# A minibinder for a VapC family toxin

The surface this binder covers is a mostly helical patch, with hydrophobic side chains set among charged ones and loops at its edges. It belongs to a type II toxin-antitoxin system VapC family toxin from an unclassified Hydrogenobaculum.

Target sequence: MLLLDTNIILEIALEQDNAQECVNLLEQYDKIDFFISDFSIHSIGVILNKRNNLEKLDKLIEDLRLVLKAILSLDHYYDLKRLINIMKAFDLDFDDAYQYRIAEKYKLTIVSFDKDFDKTKLGKRTPTEILQTINH

Starting 69-residue binder: SRRRYVRLALLAHINPGPEQVKVLLEELKEAVKEDGLDNEEVEERYRRTEASGDANDLHDLIIFVVEMA

Structure prediction before any mutation:
């Protein structure tokens, strides 16, 4: 069960260097349970709107409907207190701490290109690293 | 299988110029033929997408096929 960090979706939406690697992972939706946080959805929406590309956002939401098992959120005040401790413990910014808490709470593996997770107890995996585990 | 169509939908975001749309449309046509999903609506949408070269038209068609599959 995998939590897709925001940058995994943005690689595809913004045609970044790792876009193909992310497509290769997401097409495995019938073998792997993919999750995303509401915070990532919010971030993607803000970014694409600033780029005047609501049409891409509309199409991307359809793709996410096909590949995601669920969108997850933090809905308890204990989660907010835990974010502060995560930020201090691992020197994470708020966005990364939010993603980390989602992964911690729901027992998910973080999929990300962000090396800031390498300092954490949970760490992260890249899409290629995940694909290597299913292609043995 | 639906995986093939989902992959095409994701790829439609990448380098979405007329040449990429043409390449992906040909892959879609082959997959639809192999899966026996051809119909008049699909063929009409092929013509629309070919005429426009528009990645959004292509994506709409791919989603239409996914919903049939």

All structures and binding effects here are calculated, not measured. Each variant is compared with the working design, the best so far. Target residues are labelled as such; all others are the binder's.

## P16N/E67D

Q: What follows from asparagine in the loop after helix 1 and a shorter acid in helix 4?

A: The pair is predicted to strengthen binding and becomes the working design. P16 only grazed target E15, whereas N16 hydrogen-bonds to it, though N15 loses its own bond there. D67 keeps the salt bridge to target R65. Elsewhere, R2 gains a hydrogen bond to target Y29, and I14 gains packing against target I12 and Q20. Neither substitution can be credited alone.

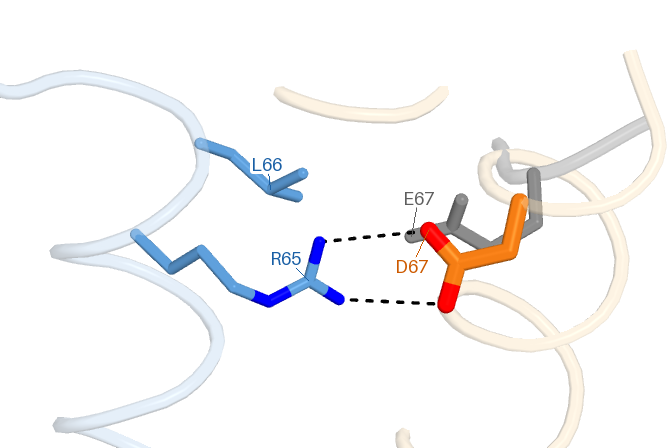
E67D beside target R65 and L66, with the old side chain gray, the new orange and target residues blue. Each close-up shows one of several predicted models, with close polar atoms joined by dashes; some don't hold up in repeat predictions, and the text doesn't count them.

## H13Y/I63D

Q: How about tyrosine in helix 1 with aspartate in helix 4?

A: This variant is far inferior by the score, with no reliable placement on the target. H13 had nestled against target I12, K59 and L60 and hydrogen-bonded to target D63. Tyrosine may be too large there, and the new aspartate may repel target E62, which I63 had rested against.

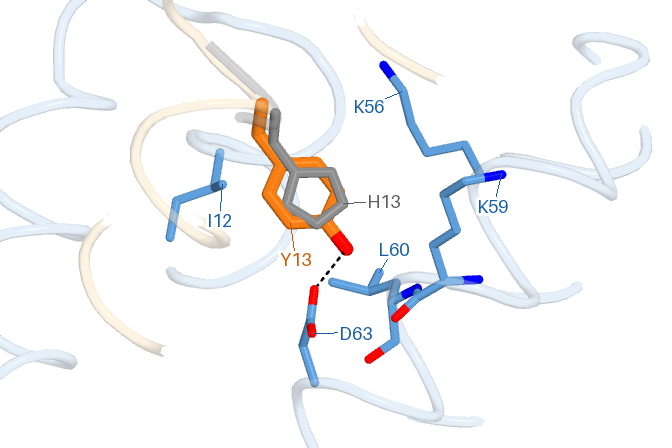
H13Y with target I12, K56, K59, L60 and D63.

## R3Y/A9Q

Q: What do tyrosine and glutamine do in helix 1?

A: They are predicted to destabilize the complex greatly, leaving its arrangement uncertain. R3 had hydrogen-bonded to target Q28, and A9 had just reached target D63. Glutamine may crowd a tight spot, though tyrosine could equally be responsible.

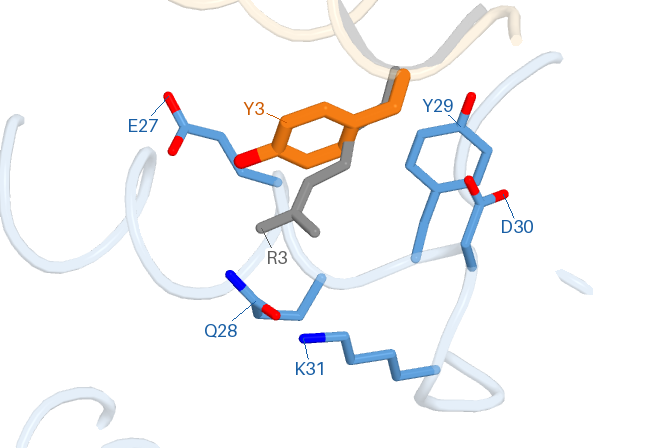
R3Y with target E27 through K31.

## R2H/L10I

Q: Suppose helix 1 takes a histidine, and a leucine becomes its isomer?

A: Predicted binding weakens sharply. H2 still lies against target Y29 but loses the hydrogen bond. L10 touched target V23, L26 and D63, while I10 touches target I12 and V23. Isoleucine branches nearer the backbone and may fill this site less well.

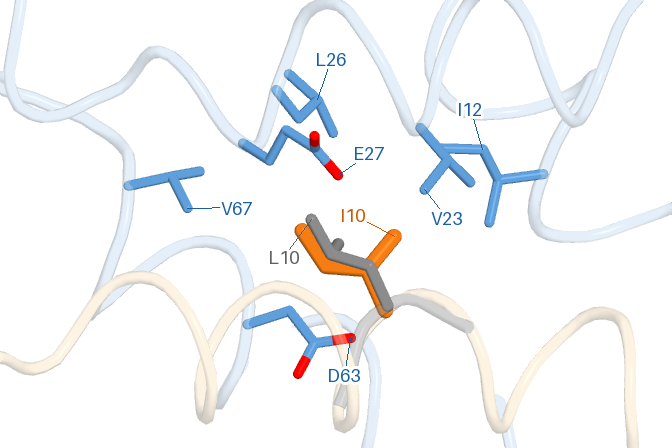
L10I with target I12, V23, L26 and D63.

## R7E/N56R

Q: What if a charge is reversed in helix 1 and another added in helix 4?

A: The result is inferior by the score. R7's salt bridge to target E27 gives way to two acids side by side. R56 forms a salt bridge to target E55 but gives up N56's packing on target K59. Repulsion at position 7 plausibly outweighs the new attraction.

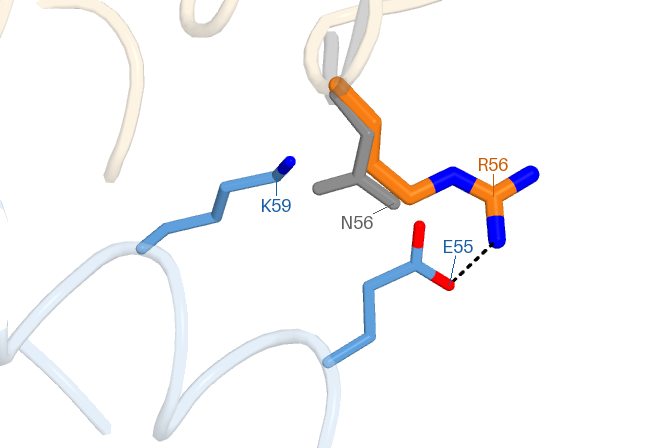
N56R with target E55 and K59.

## R2A/H59N

Q: How do smaller side chains in helices 1 and 4 fare?

A: They are predicted to weaken binding substantially. A2 scarcely reaches target Y29, losing arginine's hydrogen bond and packing. N59 keeps the hydrogen bond to target D63 but lacks the histidine's packing against target K59 and D63, suggesting that the ring offers more than polarity.

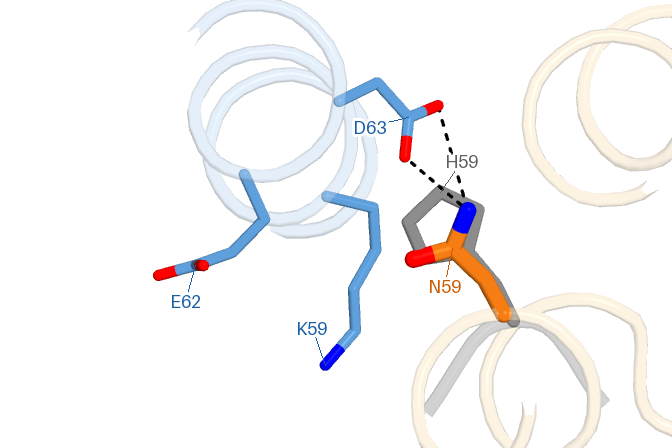
H59N with target K59, E62 and D63.

## L11K/D60E

Q: What comes of lysine in helix 1 and a longer acid in helix 4?

A: A large destabilization of the complex is predicted. L11 lay against hydrophobic target V23, which K11 only brushes. E60 loses aspartate's salt bridge to target K59, so keeping a charge need not keep its partner.

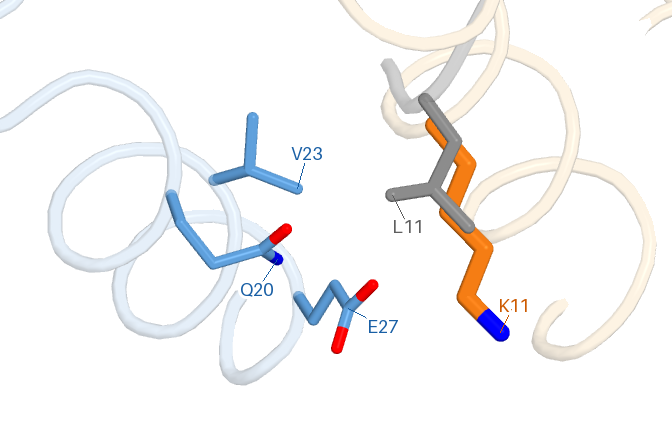
L11K with target Q20, V23 and E27.

## N16Q/I63A

Q: And if the loop amide grows while a helix 4 side chain shrinks?

A: By the score, this is much inferior. Q16 loses the hydrogen bond to target E15, perhaps through its extra length, and A63 no longer rests on target E62. V6 also loses its packing against target L66.

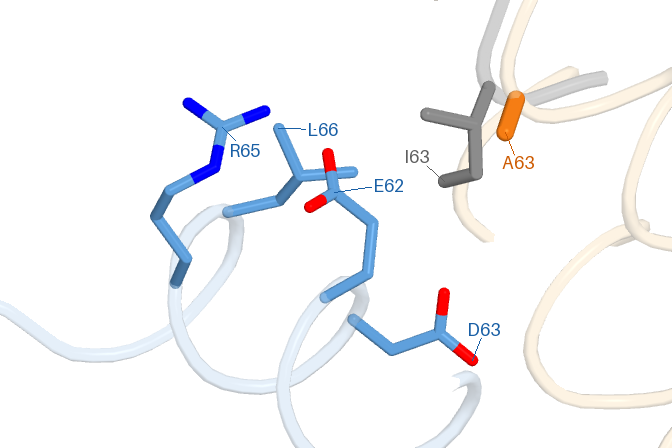
I63A with target E62, D63, R65 and L66.

## R3K/A9R

Q: What happens with lysine at 3 and arginine at 9, both in helix 1?

A: Binding is predicted to weaken greatly. K3 exchanges the hydrogen bond to target Q28 for a salt bridge to target D30. R9 makes a salt bridge to target D63 and bonds to the backbone of target K59, while I63 loses its packing. These attractive new contacts do not explain the result; arginine may simply be too bulky at 9.

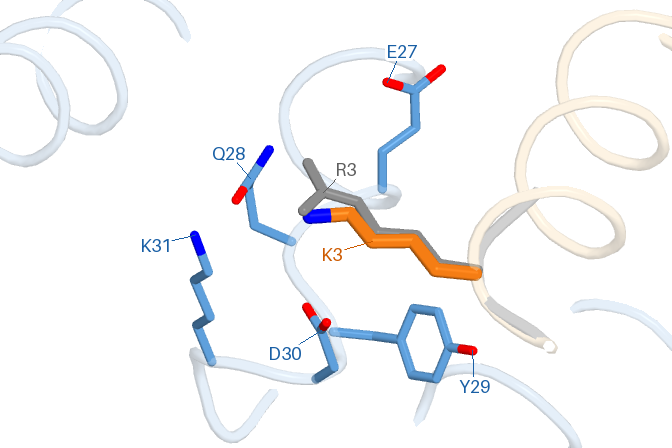
R3K with target Q28, D30 and K31.

## H59T/I63D

Q: Where do threonine and aspartate in helix 4 lead?

A: They are predicted to destabilize the complex severely, and no dependable binding arrangement emerges. Threonine removes the ring that lay against target K59 and D63, and aspartate again brings negative charge toward target E62. Both variants containing I63D behave this way, though neither isolates it.

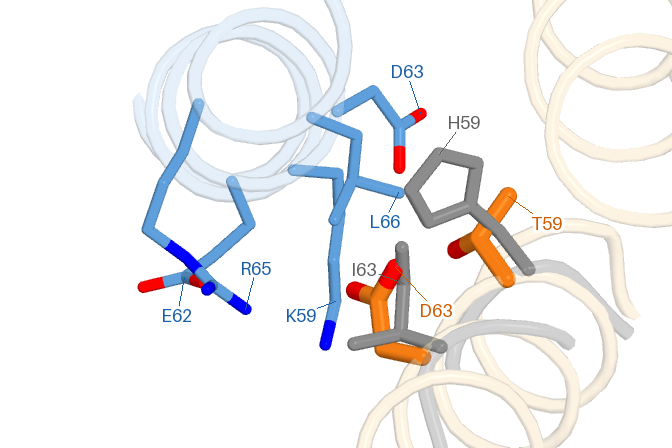
H59T/I63D with target K59, E62, D63 and L66.

## L10E/L11M

Q: What if neighbouring leucines in helix 1 become glutamate and methionine?

A: The variant is far inferior by the score and cannot be positioned with confidence. Both leucines had covered target V23. Glutamate at 10 would likely bury a charge beside target L26 and acidic D63, a costly combination.

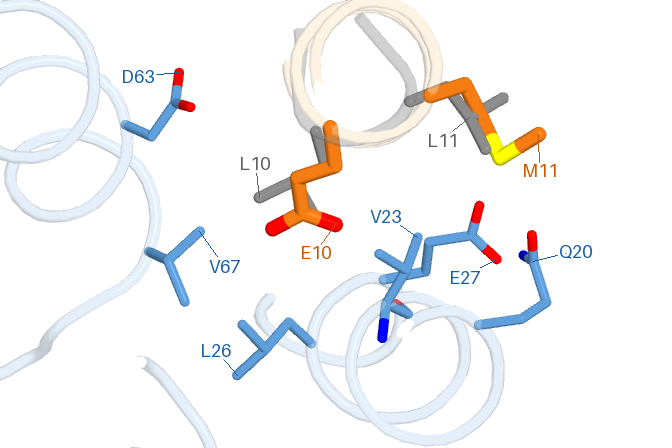
L10E/L11M with target V23, L26, E27 and D63.

## R2V/D67G

Q: How does the binder respond to valine and glycine near its two ends?

A: Weaker binding is predicted. V2 makes only glancing contact with target Y29, and G67 has no side chain to pair with target R65. Both losses may contribute.

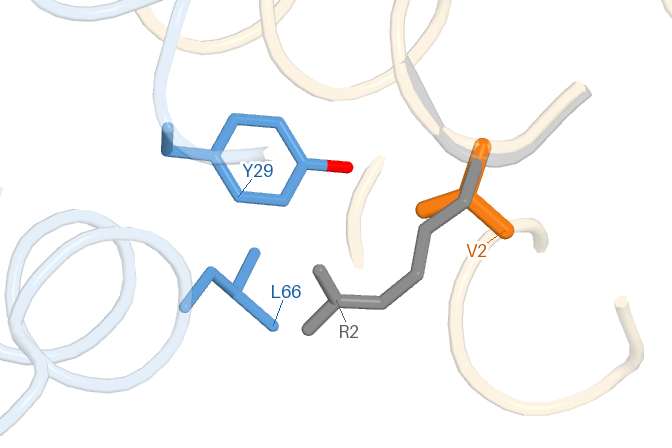
R2V with target Y29 and L66.

## A9S/N15R

Q: What about serine in helix 1 and arginine in the following loop?

A: Together they are predicted to stabilize the complex, and they join the working design. Serine adds a hydrogen bond to target D63 with little more bulk than alanine, which may distinguish it from glutamine and arginine. N15 had no lasting contact, whereas R15 hydrogen-bonds to target Q20.

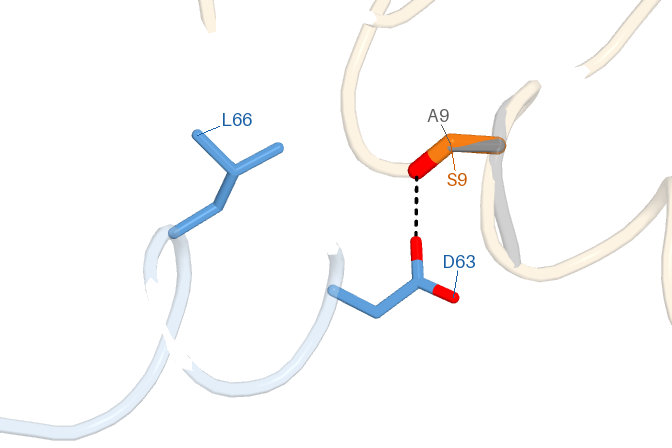
A9S with target D63 and L66.

## S1G/V23A

Q: What is the effect of trimming the first residue and a valine in helix 2?

A: Predicted binding is essentially unchanged, and the working design stays. Neither position holds a contact with the target before or after. R15's bond to target Q20 disappears, hinting that it is dispensable.

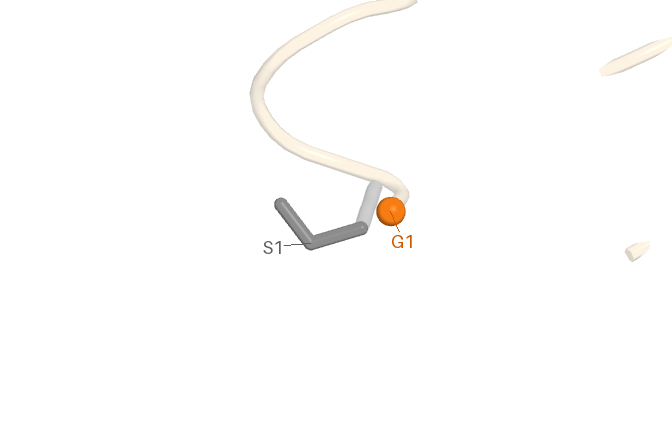
S1G, with no target residue near enough to draw.

## K22M/Y46Q

Q: And methionine in helix 2 with glutamine in helix 3?

A: This pair is inferior by the score. Neither old nor new side chains engage the target, so contacts offer no explanation. An effect on the binder's own fold is possible.

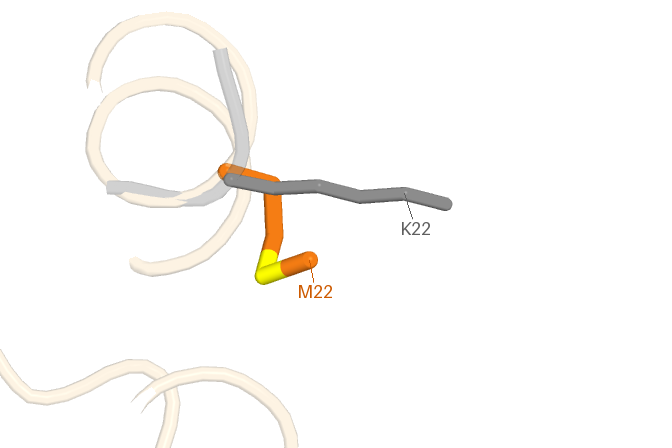
K22M, with no target residue near enough to draw.

## L11F/I63M

Q: What do phenylalanine in helix 1 and methionine in helix 4 bring?

A: They are predicted to weaken binding considerably. F11 still covers target V23, and M63 keeps target E62 while reaching target L66. However, H59 loses its packing on target D63, and R15 its bond to target Q20. The new shapes may nudge the helices out of position.

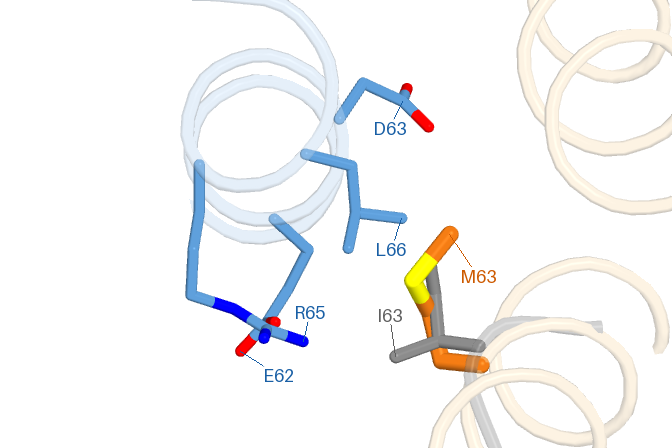
I63M with target E62, D63, R65 and L66.

## The resulting design

The best design overall carries A9S/N15R/P16N/E67D. It is far superior to the start by the score, and its interface is modelled with confidence.

Final sequence: SRRRYVRLSLLAHIRNGPEQVKVLLEELKEAVKEDGLDNEEVEERYRRTEASGDANDLHDLIIFVVDMA

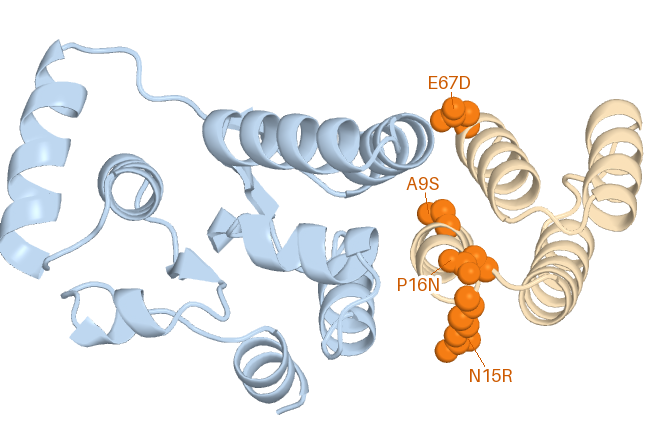
The final complex, with the target pale blue, the binder pale orange and side chains that differ from the start as orange spheres.

## What this target wants

Because substitutions came in pairs, single-position preferences are inferences. The predictions favor an interface carried by helices 1 and 4, with leucines at 10 and 11 over target V23, I14 against target I12 and A19, and V6 and V66 against target L66. Around target D63, they favor histidines at 13 and 59 and a small hydrogen-bonding serine at 9, with isoleucine at 63 beside target E62.

Toward the edges, they favor R7 opposite target E27, D60 opposite target K59 and D67 opposite target R65. Arginines at 2 and 3 appear to suit the target's Y29–K31 loop, and N16 suits target E15.

They disfavor acids at 7, 10 or 63, long side chains at 9, and reshaping the hydrophobic residues at 10, 11 and 63, even conservatively.